Designing a minibinder against a bacterial DUF4143 domain-containing protein

The surface that the binder covers on this bacterial DUF4143 domain-containing protein consists of an exposed strand rich in aromatic residues, a neighboring helix and the residues around them. The 63-residue binder pairs a strand of its own with the target's strand and brings two helices alongside.

Target sequence: MGASWEGFATQQVVAAIEARADECHFWATHAGAELDLLVVRGNRRRGFEIERTESPKTTKSMHIALEDLELDSLDVVHAGQHTFPLSERIRAVAISDITSALDPLG

Starting binder sequence: MSEEELIDLLHRHARRFMKFYVKHGGKPNKDGSFVISWKEFGKEIKRLEKEHPDFVKELKKDQ

The predicted pose of the binder on its target:
Amino acid sequence: MGASWEGFATQQVVAAIEARADECHFWATHAGAELDLLVVRGNRRRGFEIERTESPKTTKSMHIALEDLELDSLDVVHAGQHTFPLSERIRAVAISDITSALDPLG
Amino acid sequence: MSEEELIDLLHRHARRFMKFYVKHGGKPNKDGSFVISWKEFGKEIKRLEKEHPDFVKELKKDQ
């Protein structure tokens, strides 16, 4: 296990959406909510969580991020094999599906 | 520090970075949340290394 699985997945997301470094953000609160990657492009705000798991689930942090950052959507990139919705604005995206599931325009 | 190293630092040590950054001049939002662009993160890491030479070692401590 490399320290870089999460970094690799993150770089794949950034490449697939063609995000620049000044469009990518980290977000956290002192209460413990965090979001690994917030991409802000124009008036679009997209969240990405990177989790090395085969069983992605929604978390409190994801819902807080959706509301507090006013995200359009949140993708949970995971180590499993399938891409599927977790809730209305949150979907699980398999790392192998990143290039097909993500769109540079948003 | 390379972009790959910065991304890895964020994923592994984000909460320690947040605490240290706020302690040493970082400015959270009014609600106590904190957002930083990856570009600004790289600049702040360079500043913190200059002002606190052992800072990166403290962030990377594994338990």

All structures and binding effects here are computational predictions, with no experimental measurement behind them. Each step edits the template, meaning the best design so far, and is judged against it.

Problem: Lys39, in the binder's second helix, rests against target Ala21 and Asp22. How would binding shift if the binder took on K39Y?

Solution: Predicted binding stays about the same, and the template keeps lysine. The tyrosine only grazes target Ala21, which suggests that the lysine side chain's contacts contribute little.

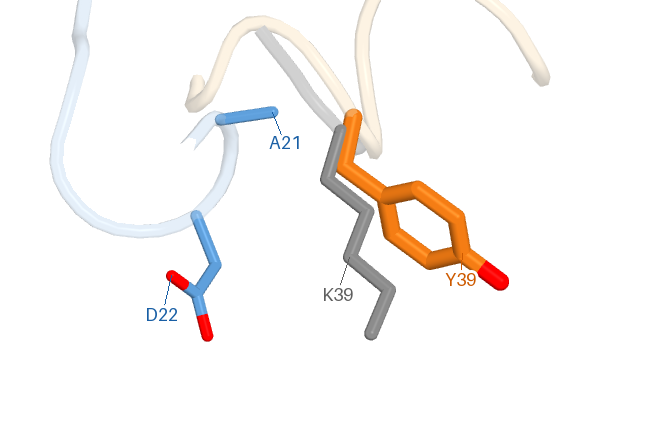
K39Y is shown beside target Ala21 and Asp22, with the old side chain in gray, the new one in orange and target residues in blue. Dashes in these pictures mark polar contacts in a single prediction; the text counts only contacts that most of the models share.

Problem: His11, in the binder's first helix, touches target Glu6 and Asp36 and hydrogen-bonds to Thr10. Could H11K give the binder a tighter hold?

Solution: No, the modelled hold stays similar, so the template stands. Lysine still touches both acidic residues, forms a salt bridge with target Asp36 and reaches Ile50, bonding to its backbone. These gains may only offset the lost bond to target Thr10 and the cost of taking a charge out of water.

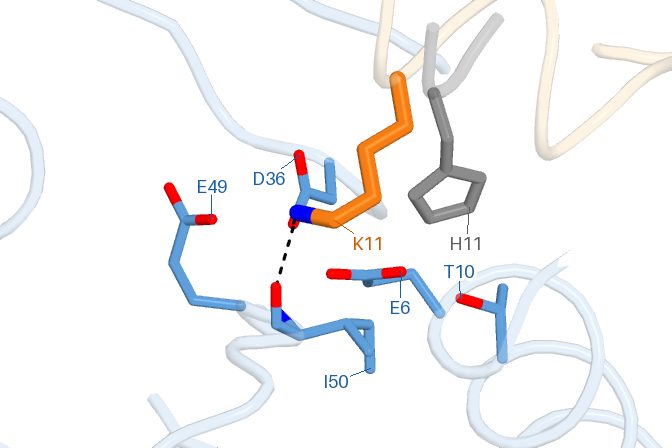
H11K is shown with target Glu6, Thr10, Asp36, Glu49 and Ile50.

Problem: Ser37, on the binder's strand, lies against target His25. Is the S37F variant an improvement or a regression over the template?

Solution: A predicted regression, and the edit is dropped. The variant cannot be placed reliably on the target, so its contacts are unknown. A large ring may not fit beside the paired strands.

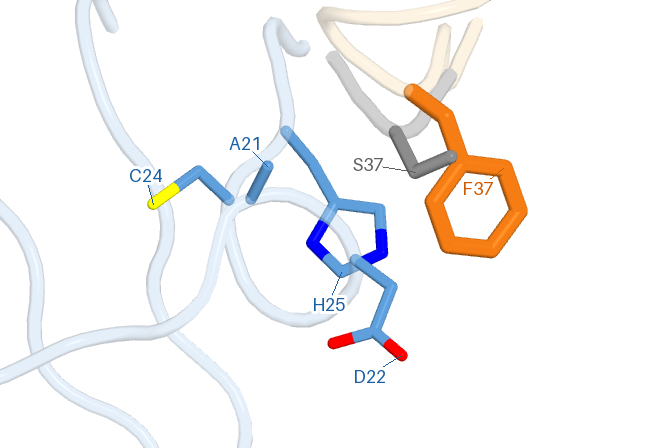
S37F is shown with target Ala21, Asp22, Cys24 and His25.

Problem: In the binder's second helix, Trp38 contacts target Thr10, Val14, Cys24, His25 and Leu37 and shares a backbone hydrogen bond with Cys24. Binder Lys39 meets target Ala21 and Asp22. How would binding shift with W38K and K39V together?

Solution: It is predicted to weaken, and neither edit is kept. No dependable bound arrangement emerges. Putting a charge into a largely nonpolar patch is a plausible cause, though the valine may share the blame.

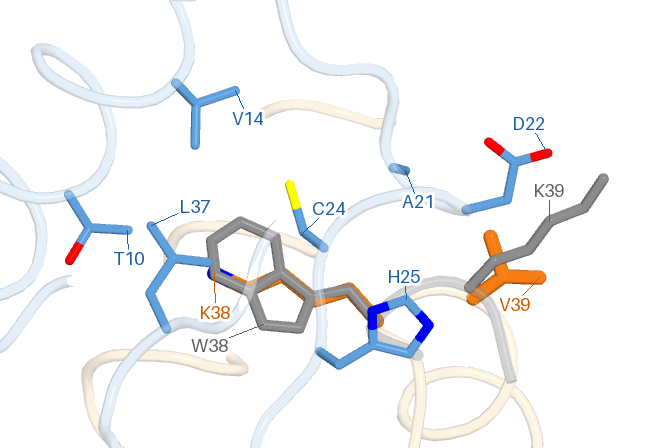
W38K and K39V are shown with target Thr10, Val14, Ala21, Asp22, Cys24, His25 and Leu37.

Problem: Ile36, on the binder's strand, pairs with target Phe26 through a backbone hydrogen bond. Could I36W tighten the hold?

Solution: No, the computed hold is similar, and isoleucine stays. Tryptophan keeps the bond and leans on target Phe26, but binder Ser33, Ser37 and Lys39 lose contact with target Thr29, His25 and Asp22, respectively. The gain and losses may cancel.

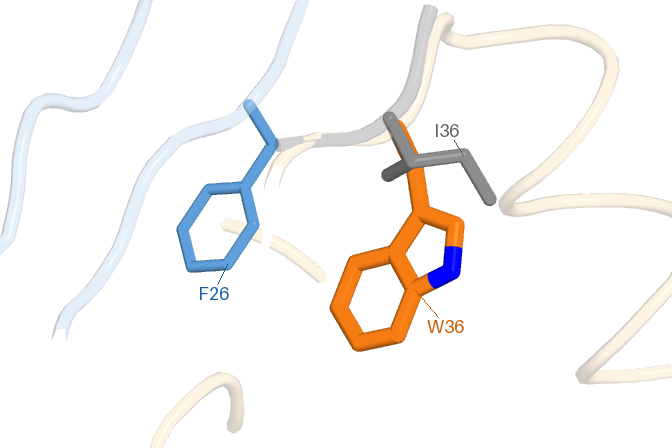
I36W is shown with target Phe26.

Problem: Leu10, in the binder's first helix, sits against target Phe26. In terms of binding, is L10F an improvement or a regression?

Solution: A predicted improvement, and L10F enters the template. Phenylalanine touches target Ala28 and Asp36 as well as Phe26. Binder Arg15 gains contact with target Gly32, and binder Val35 with target Trp27, while some other contacts fade. The broader ring probably covers this aromatic surface better.

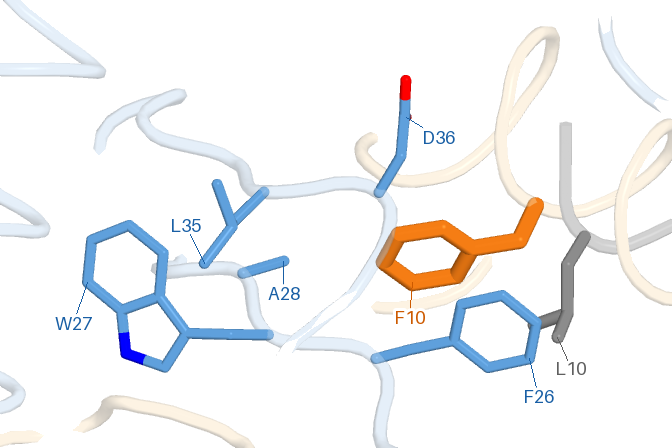
L10F is shown with target Phe26, Trp27, Ala28, Leu35 and Asp36.

Problem: Met18, further along the binder's first helix, just brushes target Ala28. How would binding respond to M18E?

Solution: It is expected to weaken, so methionine stays. Glutamate makes only glancing contact with target Thr29 and His30, and binder Asp31 comes near the similarly charged target Asp68. That repulsion and the loss of nonpolar cover over target Ala28 could both contribute.

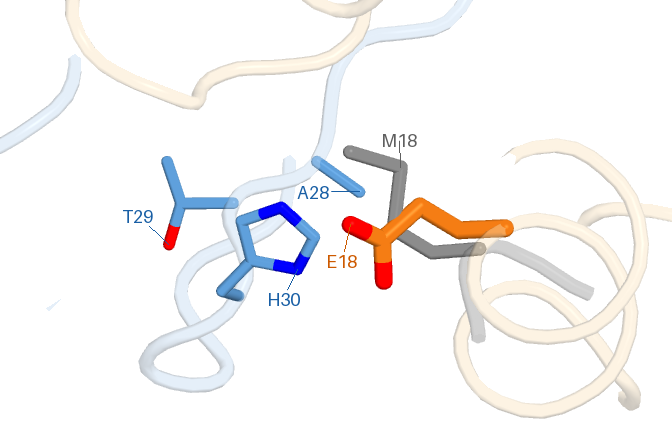
M18E is shown with target Ala28, Thr29 and His30.

Problem: Ser37, on the binder's strand, now only skims target Cys24 and His25. Could S37T give a tighter hold?

Solution: No, the predicted hold is much the same, and serine remains. Threonine settles against target His25. Binder Gly32 gains a backbone bond with target His30, while binder Arg15 lets go of target Gly32. The position seems to tolerate a small addition, though not the bulk of phenylalanine.

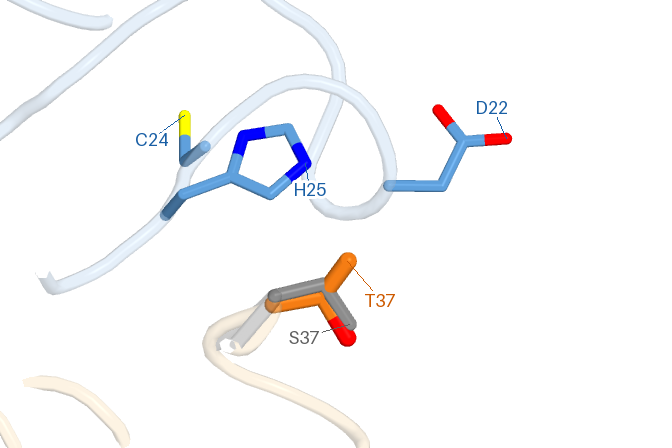
S37T is shown with target Asp22, Cys24 and His25.

Problem: Trp38, in the binder's second helix, now spans target Thr10, Val14, Cys24, His25, Phe26 and Leu37, with its backbone bonded to Cys24. Is W38L an improvement or a regression?

Solution: An improvement in computed binding, and W38L is carried forward. The binder shifts on the target. Leucine keeps the backbone bond to target Cys24, adds one to Ala21 and rests against that alanine. Binder Ile7 reaches target Gln11, and binder Asp8 leaves the like-charged target Glu6 to touch target Gly7 and bond to the backbone of Ser4. A smaller nonpolar side chain may let the whole binder seat better, outweighing the contacts it gives up.

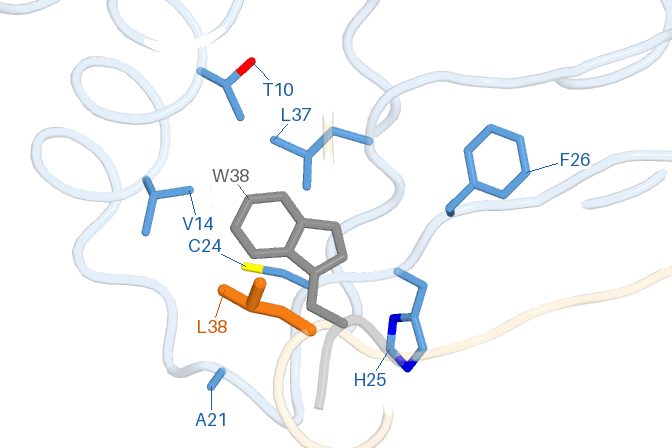
W38L is shown with target Thr10, Val14, Ala21, Cys24, His25, Phe26 and Leu37.

Problem: In the binder's first helix, Glu4 touches target Gln11, and binder Arg15 forms a salt bridge with target Glu34. How would binding shift with E4Y and R15K?

Solution: Little shift is predicted, and the template is unchanged. Tyrosine still meets target Gln11, while lysine preserves the salt bridge and lies against target Phe26 and Glu34. Each replacement appears to do its predecessor's job.

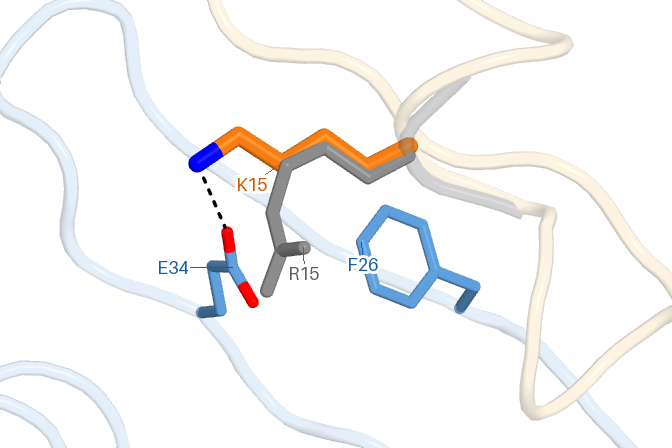
R15K is shown with target Phe26 and Glu34.

Problem: Binder Glu4 remains beside target Gln11. Could E4W alone tighten the hold?

Solution: No, the modelled hold stays similar, and the edit is set aside. Tryptophan spreads over target Ala3, Gly7, Phe8 and Gln11, and binder Arg15 adds contact with target Glu34. The contacts do not explain why the wider coverage brings no benefit.

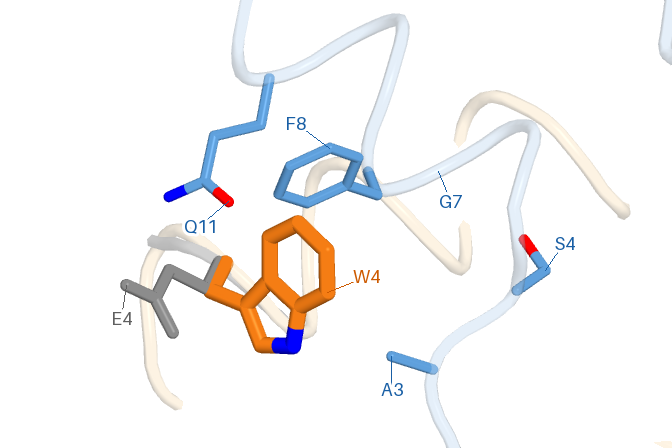
E4W is shown with target Ala3, Ser4, Gly7, Phe8 and Gln11.

Problem: Pro28, in the loop before the binder's strand, has no lasting contact with the target. Is P28L an improvement or a regression?

Solution: A predicted improvement, and P28L joins the template. Leucine only grazes target His30. Binder Arg15 gains a bond to the backbone of target Ala33, and binder Phe34 meets target Phe26, though binder Asp8 and Met18 lose touch with target Gly7 and Ala28. Because proline restricts the backbone, the benefit may be indirect, with a freer loop letting its neighbors settle.

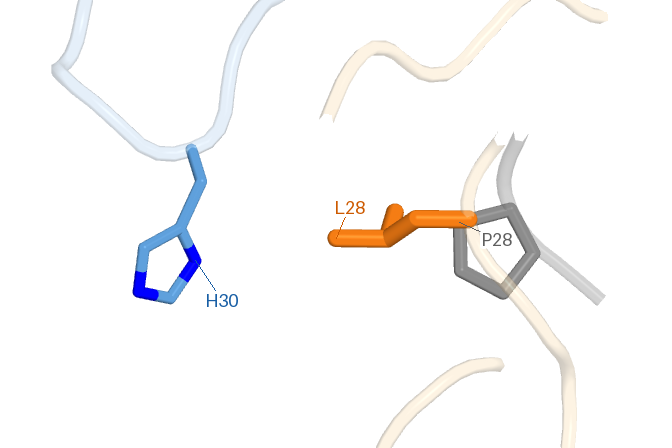
P28L is shown with target His30.

Problem: In the first helix, binder Glu4 touches target Gln11 and bonds to it through the backbone, while binder His11 contacts target Glu6, Asp36 and Ile50. How would binding shift with E4K and H11A?

Solution: It is predicted to strengthen greatly, and both edits enter the template. Lysine stays against target Gln11, alanine touches only target Glu6, and binder Asp8 moves from target Ala3 to Gly7. Less bulk at position 11 may let the helix sit more comfortably, and the charge reversal may suit a surface bearing acidic residues. Neither edit is tested alone, so the credit cannot be divided.

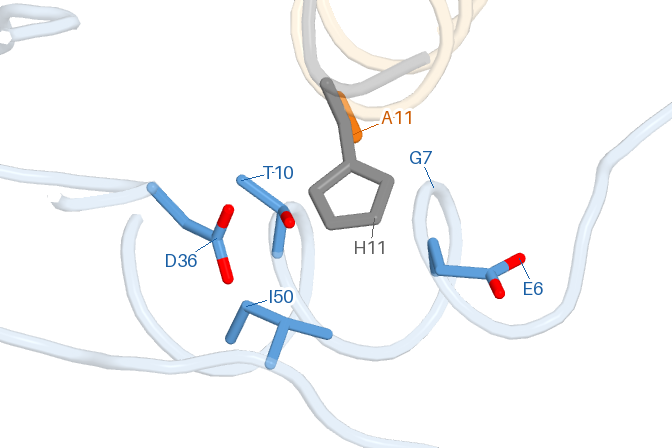
H11A is shown with target Glu6, Gly7, Thr10, Asp36 and Ile50.

Problem: Binder Phe10 now lies against target His25 and Phe26. Binder Lys39 touches target Ala21 and Asp22 and shares a backbone bond with Ala21. Could F10W with K39I give a tighter hold?

Solution: No, a looser hold is predicted, and both edits are dropped. Tryptophan extends its reach to target Cys24 and Leu37. Isoleucine keeps the same neighbors, but both it and binder Leu38 lack the backbone bond to target Ala21. Either the larger ring or the branched isoleucine could be displacing the second helix.

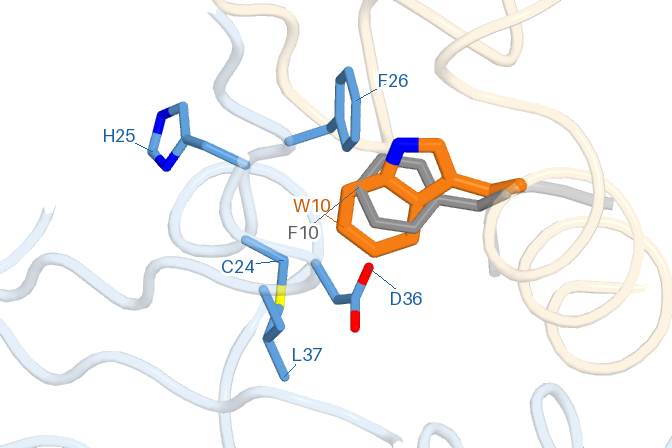
F10W is shown with target Cys24, His25, Phe26, Asp36 and Leu37.

Problem: His24, late in the binder's first helix, makes no consistent contact with the target. Is H24N an improvement or a regression?

Solution: Neither; it is predicted to perform on par, and histidine stays. Asparagine also stays clear of the target, which probably explains the indifference, although binder Arg15 loses some contact with target Glu34.

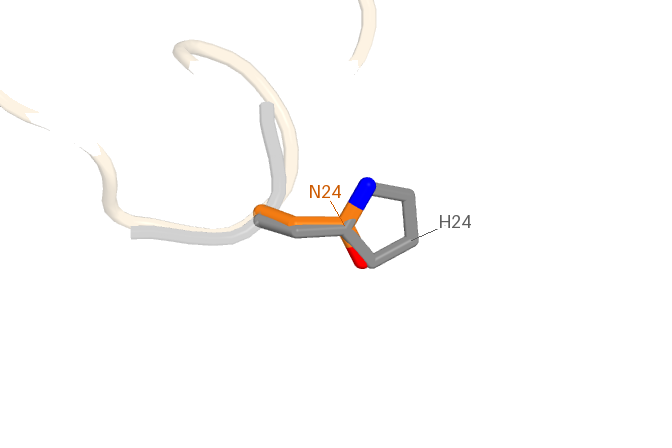
H24N is shown with no target residue near enough to draw.

Problem: Ala14, midway along the binder's first helix, touches target Phe26. How would binding shift if the binder took on A14F?

Solution: It is predicted to weaken sharply, so alanine remains. The new ring still meets target Phe26, but binder Phe34 loses its own contact there, and binder Asp8 parts from target Gly7. The ring probably acts as a wedge in a space suited to a methyl group.

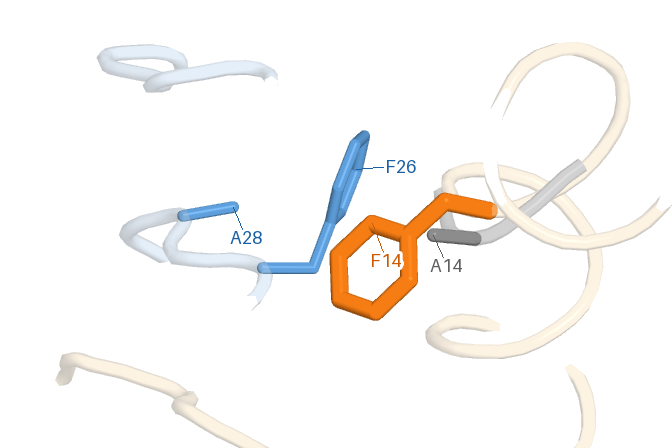
A14F is shown with target Phe26 and Ala28.

Problem: Ile7, in the binder's first helix, rests on target Thr10 and Gln11. Could I7V tighten the hold?

Solution: No, the computed hold stays similar, and the template keeps isoleucine. Valine touches the same residues, and binder Ala11 gains contact with target Thr10. Either branched nonpolar side chain seems adequate.

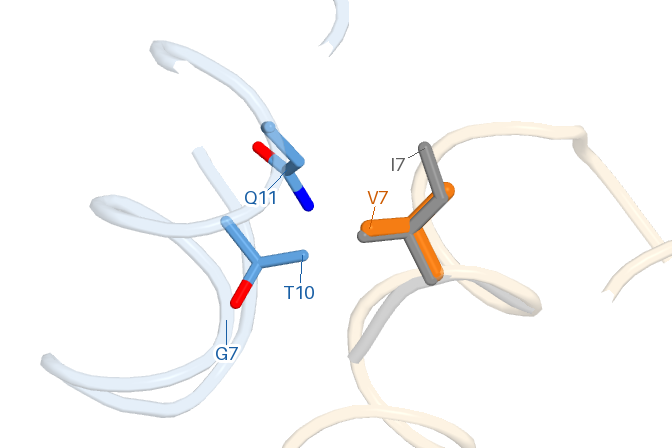
I7V is shown with target Gly7, Thr10 and Gln11.

Problem: Binder Phe10 contacts target His25 and Phe26, while Ser33 on the binder's strand lightly brushes target Trp27, Ala28 and Thr29. Is F10L with S33V an improvement or a regression?

Solution: A large predicted regression, and neither edit is kept. Leucine holds on to target Phe26 but loses His25, while valine settles against target Trp27. Losing the ring is a likely cause, since phenylalanine outranks leucine in the earlier single edit, but S33V may also contribute.

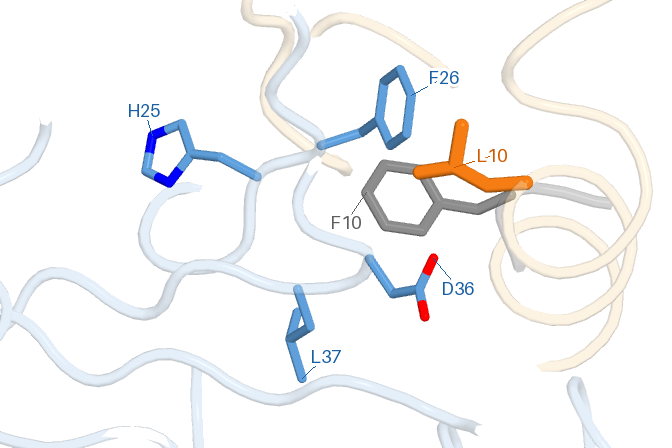
F10L is shown with target His25, Phe26, Asp36 and Leu37.

Problem: Binder Ala14 still sits against target Phe26. How would binding shift with A14N?

Solution: It is expected to weaken greatly, and the template keeps alanine. Asparagine maintains the contact and binder Asp8 gains one with target Ala3, so contacts alone do not explain the drop. Since both a polar and an aromatic replacement fare badly, limited room is the simplest inference.

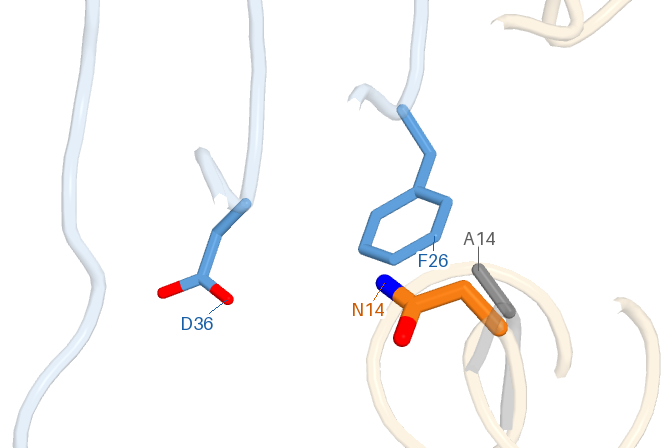
A14N is shown with target Phe26 and Asp36.

The best design of the series carries E4K, L10F, H11A, P28L and W38L. It ranks far above the start in predicted binding, and its interface is modelled with confidence.

Final binder sequence: MSEKELIDLFARHARRFMKFYVKHGGKLNKDGSFVISLKEFGKEIKRLEKEHPDFVKELKKDQ

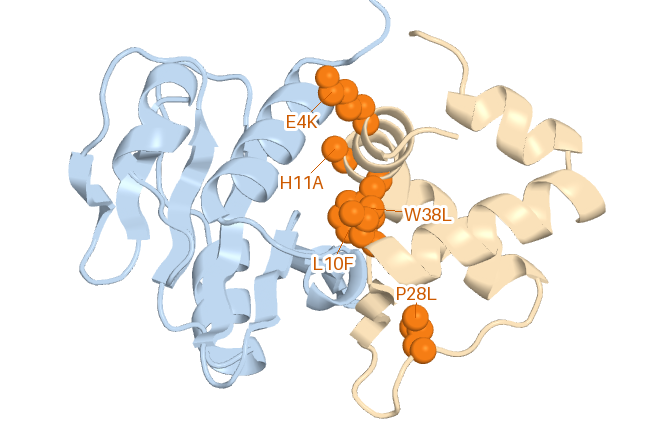
The final complex is shown with the target in pale blue, the binder in pale orange and the side chains that differ from the start as orange spheres.

The predictions favor a binder that follows the target's exposed strand with backbone hydrogen bonds. Binder Gly32, Phe34 and Ile36 pair with target His30, Ala28 and Phe26, respectively, while binder Leu38 and Lys39 continue the pattern at target Cys24 and Ala21. Target Phe26 is the hub for side chains, surrounded by binder Phe10, Ala14, Arg15 and Phe34.

On the binder, the favored choices are phenylalanine at 10, alanine at 14, methionine over glutamate at 18, and leucine at both 28 and 38. Lysine at 4 and alanine at 11 are strongly favored as a pair. Position 7 accepts isoleucine or valine, position 37 serine or threonine, and position 15 arginine or lysine opposite target Glu34.

The predictions argue against enlarging binder position 14, placing a bulky ring at 37 or putting an acid at 18. Lysine at 38 and tryptophan at 10 also look unfavorable, though each is tested only alongside another edit. Extra contact alone is a poor guide: tryptophan at 4 or 36 brings no predicted gain, and this surface appears to prefer side chains sized to let the binder's strand and helices settle together.